Scientist: The target is bacterial bL25, a protein of the large ribosomal subunit. The site spans several strands, nearby loops and part of a helix, and the binder is a 63-residue minibinder with two helices.

Target sequence: MSNFSLPAETRAKTGKGASRALRREGRVPVVVYGGNAEPVAAHVEEKELVRLLNTGNFFDGEVEIVVDGAAVKTVAKDVAVHPVTDRPEHVDFLRV

Starting binder: SRLERIIIKRIERIIKLIEIIIYILEMGPSEKAEDVIEMLLDLIEENVEDLFETYEELIEENQ

Predicted structure:
Amino acid sequence: MSNFSLPAETRAKTGKGASRALRREGRVPVVVYGGNAEPVAAHVEEKELVRLLNTGNFFDGEVEIVVDGAAVKTVAKDVAVHPVTDRPEHVDFLRV
Amino acid sequence: SRLERIIIKRIERIIKLIEIIIYILEMGPSEKAEDVIEMLLDLIEENVEDLFETYEELIEENQ
């Protein structure tokens, strides 16, 4: 089974257009939910996410999300890609 | 058509985002849940805007 580690930063701003602004800066918004814990809104570096997606094993195992130095075990539930460009727009992670 | 398939993909994403919001709401209220739901709603709004733009393109293509 593949295990990946993906650094993330908590999202400081919300509101209309915040996700588009993050993507312009090379960051992809993500949500971490489940596991009887509060959900987390964060973002990850697009280059690192794409590198992991290109392994072909991203959905086969656990992904360790490292938020502010604290690791959270998850599985990737969905990666939303732009239907024309195939660039990632959003990722959903479920705590395990 | 290609444009119709793009519209359908956007709708499918909206549905998934709504399902996550429902999951979070079933866990009960909190300040962090509200922030996450706001992010998810922003993502839904993005998908609706892009869907509408694609729909307008589809209408022009059929004229």

Colleague: All the structures and binding effects we discuss are computed, not measured. Each variant is compared with the parent sequence, the best design up to that point.

Scientist: Take p.Ile20Arg/p.Leu40Tyr. In the binder's first helix, Ile20 rests against target Tyr33 and Asp92. In its second, Leu40 just grazes target Val31 and His90.

Colleague: Predicted affinity rises, and this becomes the parent sequence. Arg20 hydrogen-bonds to target Tyr33 and forms a salt bridge with Asp92, while Tyr40 lies against target Val31 and hydrogen-bonds to that same aspartate. Giving the carboxylate polar partners probably helps, though neither mutation is tested alone.

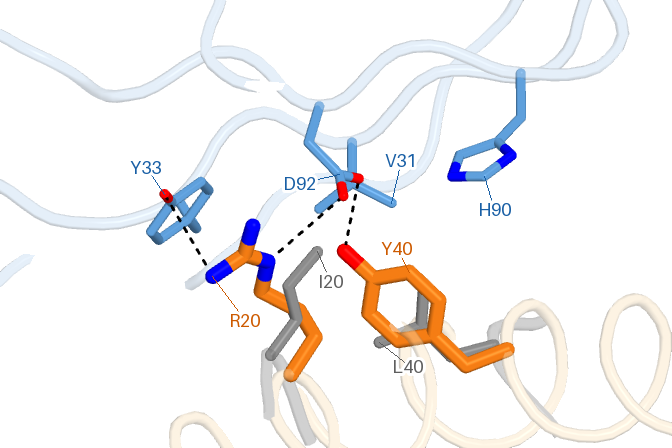
p.Ile20Arg/p.Leu40Tyr, with old side chains gray, new ones orange, and target Val31, Tyr33, His90 and Asp92 blue. In every panel, a dashed line is a polar contact in that particular model; the description keeps to bonds found in a majority of the models.

Scientist: What about p.Leu43Ile/p.Glu49Leu, in the second helix? Leu43 contacts target His90, and Glu49 pairs with target Arg20.

Colleague: That is predicted to weaken binding. Ile43 still meets the histidine, but Leu49 has no lasting partner. Losing the salt bridge may be the cost.

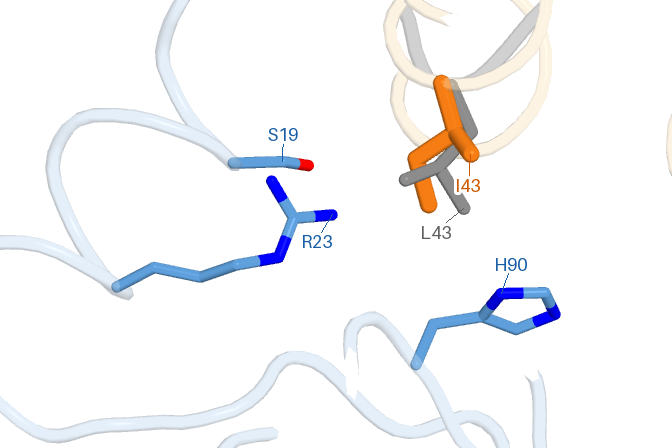
p.Leu43Ile beside target Ser19, Arg23 and His90.

Scientist: And p.Lys9Tyr/p.Arg13Gln, in the first helix? Lys9 has no stable contact. Arg13 lies against target Ala80 and Val81, hydrogen-bonds to the latter's backbone and pairs with Glu89.

Colleague: This is predicted to stabilize the complex, so both mutations carry forward. Tyr9 takes over the backbone bond and covers target Val81 and Pro83, while Gln13 hardly reaches the surface. Binder Asp35 and Met39 also gain backbone hydrogen bonds with target Thr14. The ring's packing plausibly helps outweigh the lost salt bridge.

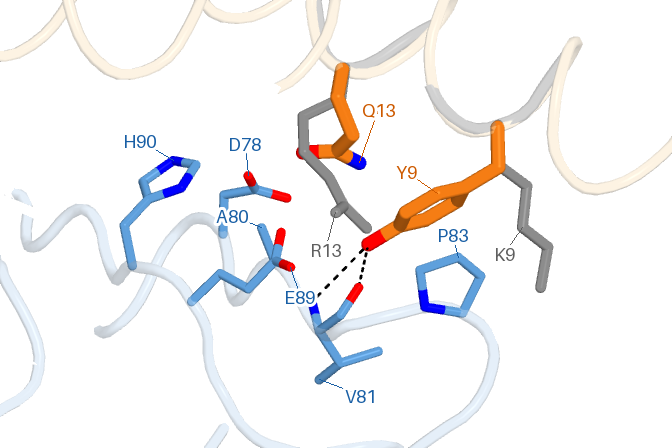
p.Lys9Tyr/p.Arg13Gln near target Ala80, Val81, Pro83 and Glu89.

Scientist: How does p.Lys32Phe/p.Asp42Ala fare? Lys32 touches target Glu38. Asp42 sits against target Gly15 and Lys16 and hydrogen-bonds to the backbone of Gly17, Ala18 and Ser19.

Colleague: Predicted affinity falls. Phe32 keeps the glutamate contact, but Ala42 disengages, and the backbone bonds with target Thr14 disappear. A carboxylate suits the exposed amides at the start of a helix, so its removal is a likely cause.

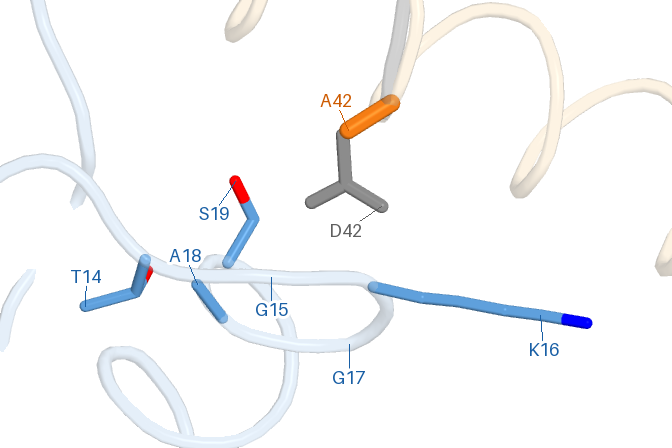
p.Asp42Ala alongside target Thr14 through Ser19.

Scientist: Consider p.Arg20Phe/p.Tyr23Trp. Both original residues contact target Tyr33, and the arginine also pairs with target Asp92.

Colleague: The variant is predicted to destabilize the complex. Both new rings meet target Tyr33, but the arginine's hydrogen bond and salt bridge are gone, and binder Ile24 leaves target Pro39. Aromatic bulk seems a poor substitute for those polar contacts.

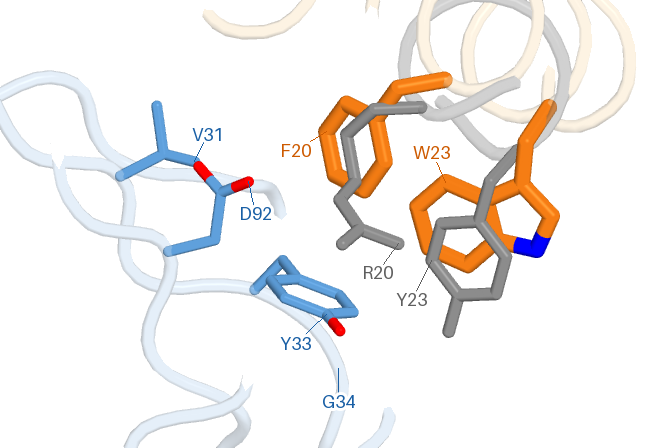
p.Arg20Phe/p.Tyr23Trp with target Val31, Tyr33, Gly34 and Asp92.

Scientist: What of p.Arg10Lys/p.Glu45Ile/p.Glu46Ile? The originals form salt bridges with target Glu89, Lys16 and Arg23, respectively.

Colleague: Binding is predicted to weaken. Lys10 preserves its bridge, whereas the isoleucines touch the target's basic residues without balancing their charge. Hydrogen bonds to target Thr14 go too. This positive patch appears to prefer acidic partners.

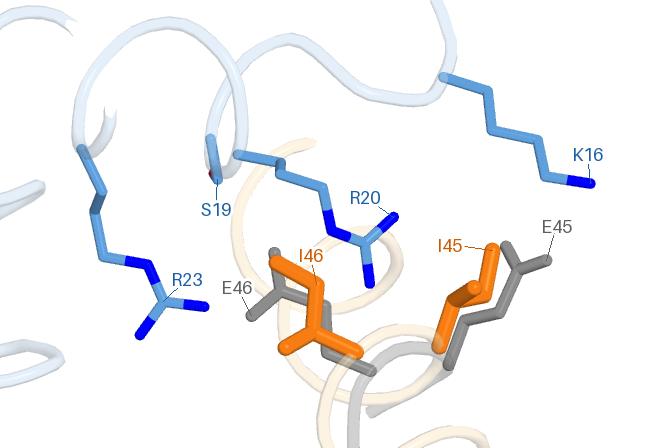
p.Glu45Ile/p.Glu46Ile facing target Lys16, Ser19, Arg20 and Arg23.

Scientist: And p.Met39Leu/p.Asp42Leu? Met39 nestles among target Arg11, Thr14, Pro29 and Val31, and Asp42 caps the start of the target helix.

Colleague: Predicted affinity is about unchanged, so the parent sequence stays. Leu39 retains target Arg11 and Pro29, and Leu42 touches only target Gly15. The contacts don't explain why losing the aspartate's hydrogen bonds is tolerated here.

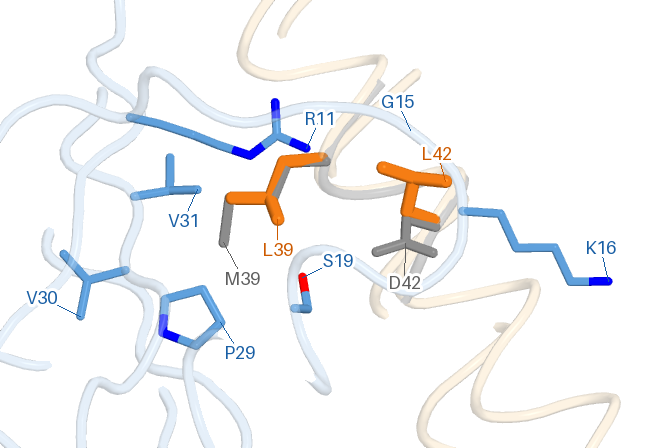
p.Met39Leu/p.Asp42Leu among target Arg11, Gly15, Ser19, Pro29 and Val31.

Scientist: Next is p.Ile6Met/p.Tyr9Asp/p.Gln13Leu. Ile6 touches target Pro83, Tyr9 engages target Val81 and Pro83, and Gln13 skims target Asp78, Ala80 and His90.

Colleague: Predicted affinity falls sharply. Met6 keeps the proline contact and Leu13 reaches target Ala80, but Asp9 holds on to nothing. The likeliest cause is losing tyrosine, since a short carboxylate can neither cover the proline nor donate a hydrogen bond.

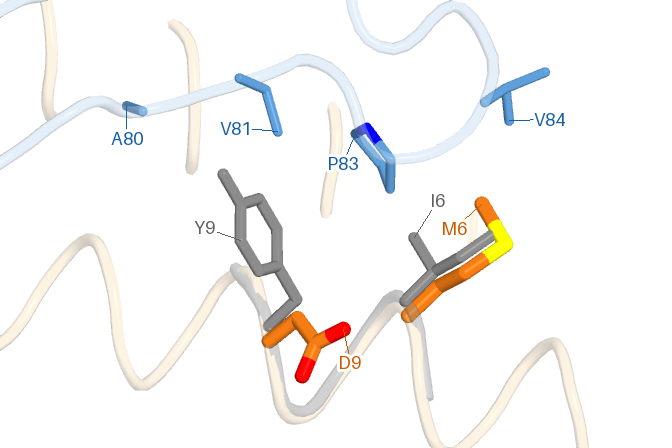
p.Ile6Met/p.Tyr9Asp near target Ala80, Val81, Pro83 and Val84.

Scientist: What happens with p.Tyr9Phe/p.Ser30Glu? Tyr9 bonds to the backbone of target Val81, and Ser30, in the binder's loop, brushes target Glu38.

Colleague: The pair is predicted to weaken binding. Phe9 still covers target Pro83 but lacks the hydroxyl for the backbone bond, and Glu30 brings negative charge near target Glu38. Either could be responsible.

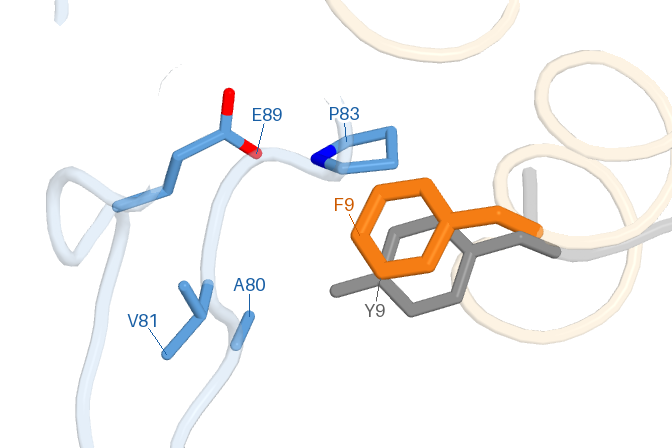
p.Tyr9Phe beside target Ala80, Val81, Pro83 and Glu89.

Scientist: And p.Arg20Ile/p.Asp42Thr? The arginine engages target Tyr33 and Asp92, and the aspartate the target backbone from Gly17 to Ser19.

Colleague: That is predicted to destabilize the complex greatly. Ile20 scarcely reaches target Asp92, and Thr42 merely rests on target Gly15. Removing two polar networks at once may explain the size of the drop.

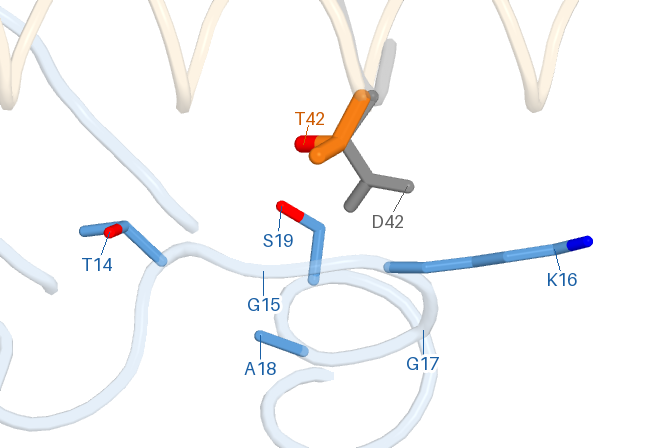
p.Asp42Thr next to target Thr14 through Ser19.

Scientist: How about p.Arg20Pro/p.Val36Ile? The arginine has those same partners, and Val36 sits against target Val31, Pro39, Val40 and Ala41.

Colleague: Here predicted affinity falls. Ile36 keeps the valine's neighbors, but Pro20 gives up the polar contacts, and binder Asp42 loses some backbone bonds. Proline may also distort the first helix.

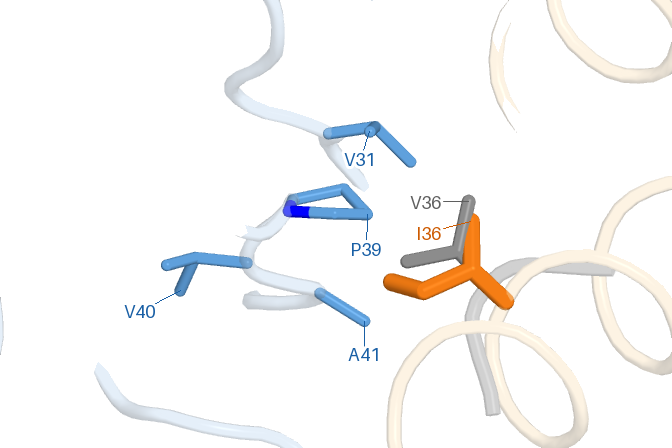
p.Val36Ile against target Val31, Pro39, Val40 and Ala41.

Scientist: Take p.Lys32His/p.Asp42Met/p.Glu45Asp. Lys32 touches target Glu38, Asp42 caps the target helix, and Glu45 pairs with target Lys16.

Colleague: Together they are predicted to weaken binding. His32 keeps its contact, Met42 trades hydrogen bonds for packing against target Thr14, Gly15 and Ala18, and the shorter Asp45 hardly reaches the lysine. Binder Glu49 picks up that salt bridge, apparently without making up for the lost polar contacts.

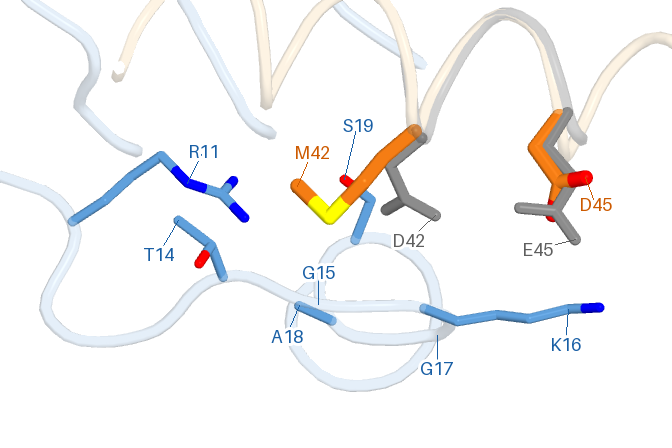
p.Asp42Met/p.Glu45Asp with target Arg11 and Thr14 through Ser19.

Scientist: What about p.Arg10Ile/p.Met39Ile? Arg10 touches target Pro83 and pairs with Glu89, while Met39 contacts target Arg11, Thr14, Pro29 and Val31.

Colleague: Predicted affinity holds roughly level, and the parent sequence is retained. Ile10 loses the salt bridge, and Ile39 keeps only target Arg11 and Thr14. Neither original seems essential, though a new contact between binder Tyr40 and target His90 might compensate.

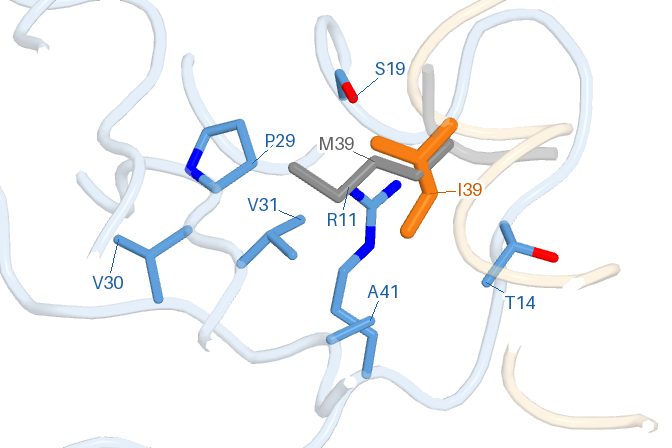
p.Met39Ile among target Arg11, Thr14, Pro29 and Val31.

Scientist: And p.Met27Gln/p.Leu51Ile/p.Glu56Lys? Met27, late in the first helix, grazes target Ala37. The other two, in the second, have no persistent target contact.

Colleague: This variant is predicted to strengthen binding and becomes the parent sequence. None of the new residues holds a target contact, although binder Glu38 now touches target Gly15. The contacts offer no clear explanation.

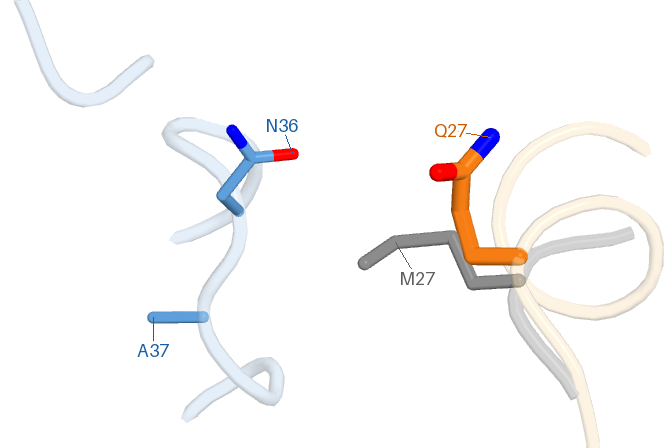
p.Met27Gln near target Asn36 and Ala37.

Scientist: Consider p.Ala33Ile/p.Glu38Asp/p.Asp42Glu. Ala33 skims target Pro39, binder Glu38 hydrogen-bonds to target Thr14, and Asp42 caps the target helix.

Colleague: These are predicted to destabilize the complex. Ile33 remains peripheral, and Glu42 keeps the cap while adding a salt bridge to target Arg11. However, Asp38 nearly loses target Thr14, as binder Asp35 and Met39 lose their contacts with it. A looser hold on that loop probably outweighs the new bridge.

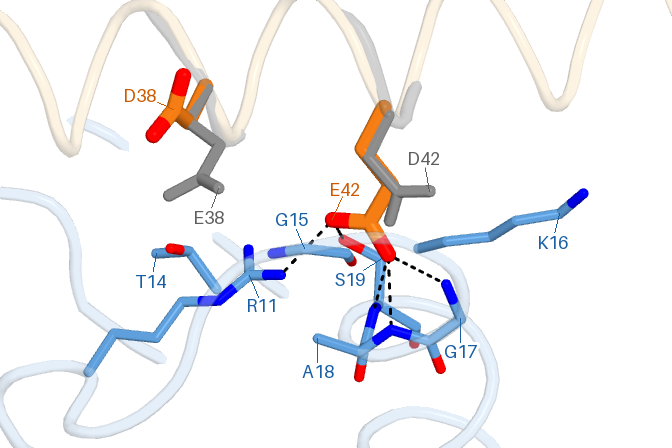
p.Glu38Asp/p.Asp42Glu beside target Arg11 and Thr14 through Ser19.

Scientist: What of p.Arg2Leu/p.Arg20His/p.Met39Trp? Arg2 brushes target Val84, binder Arg20 engages target Tyr33 and Asp92, and Met39 meets target Arg11, Thr14 and Val31.

Colleague: Predicted affinity falls. Leu2 has no steady partner, and His20 replaces the salt bridge with hydrogen bonds to target Asp78 and Asp92. Trp39 reaches target Ser19, Leu22, Pro29, Ala41 and Ala42, but the binder's contacts with target Thr14 are lost. The wider reach seemingly cannot repay those losses.

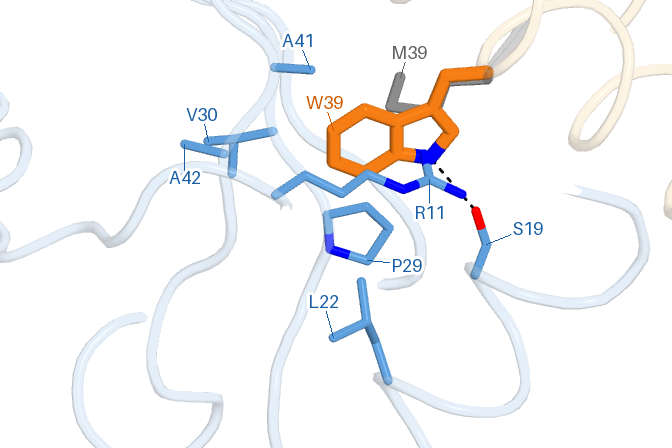
p.Met39Trp among target Arg11, Ser19, Leu22, Pro29, Ala41 and Ala42.

Scientist: Which design comes out best overall?

Colleague: The one carrying p.Lys9Tyr/p.Arg13Gln/p.Ile20Arg/p.Met27Gln/p.Leu40Tyr/p.Leu51Ile/p.Glu56Lys. Its predicted affinity is far above the starting binder's, and its interface is modelled with confidence.

Final binder: SRLERIIIYRIEQIIKLIERIIYILEQGPSEKAEDVIEMYLDLIEENVEDIFETYKELIEENQ

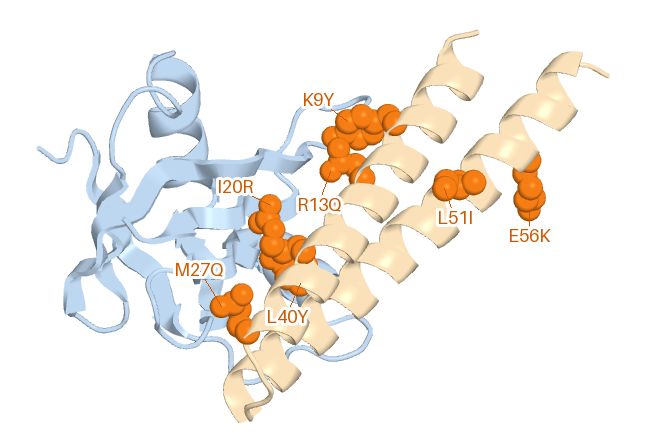
The final complex, with the target pale blue, the binder pale orange and side chains that differ from the start as orange spheres.

Scientist: So what does this target want from a binder?

Colleague: The predictions favor side chains that combine packing with polar bonds: binder Tyr9 at target Val81 and Pro83, and binder Arg20 and Tyr40 around target Asp92. Along the second helix they favor acids: Glu38 for target Thr14, Asp42 for the start of the target helix, and Glu45, Glu46 and Glu49 for target Lys16, Arg23 and Arg20. Binder Val36, Met39 and Leu43 supply hydrophobic packing, and position 39 appears to tolerate leucine or isoleucine.

They disfavor variants that replace binder Tyr9 or Arg20, shorten the interface glutamates or make them hydrophobic, or put an acid near target Glu38. Variants replacing binder Asp42 also lose predicted affinity, except the one with leucine at both 39 and 42. Because every variant combines mutations, each preference at a single position remains an inference.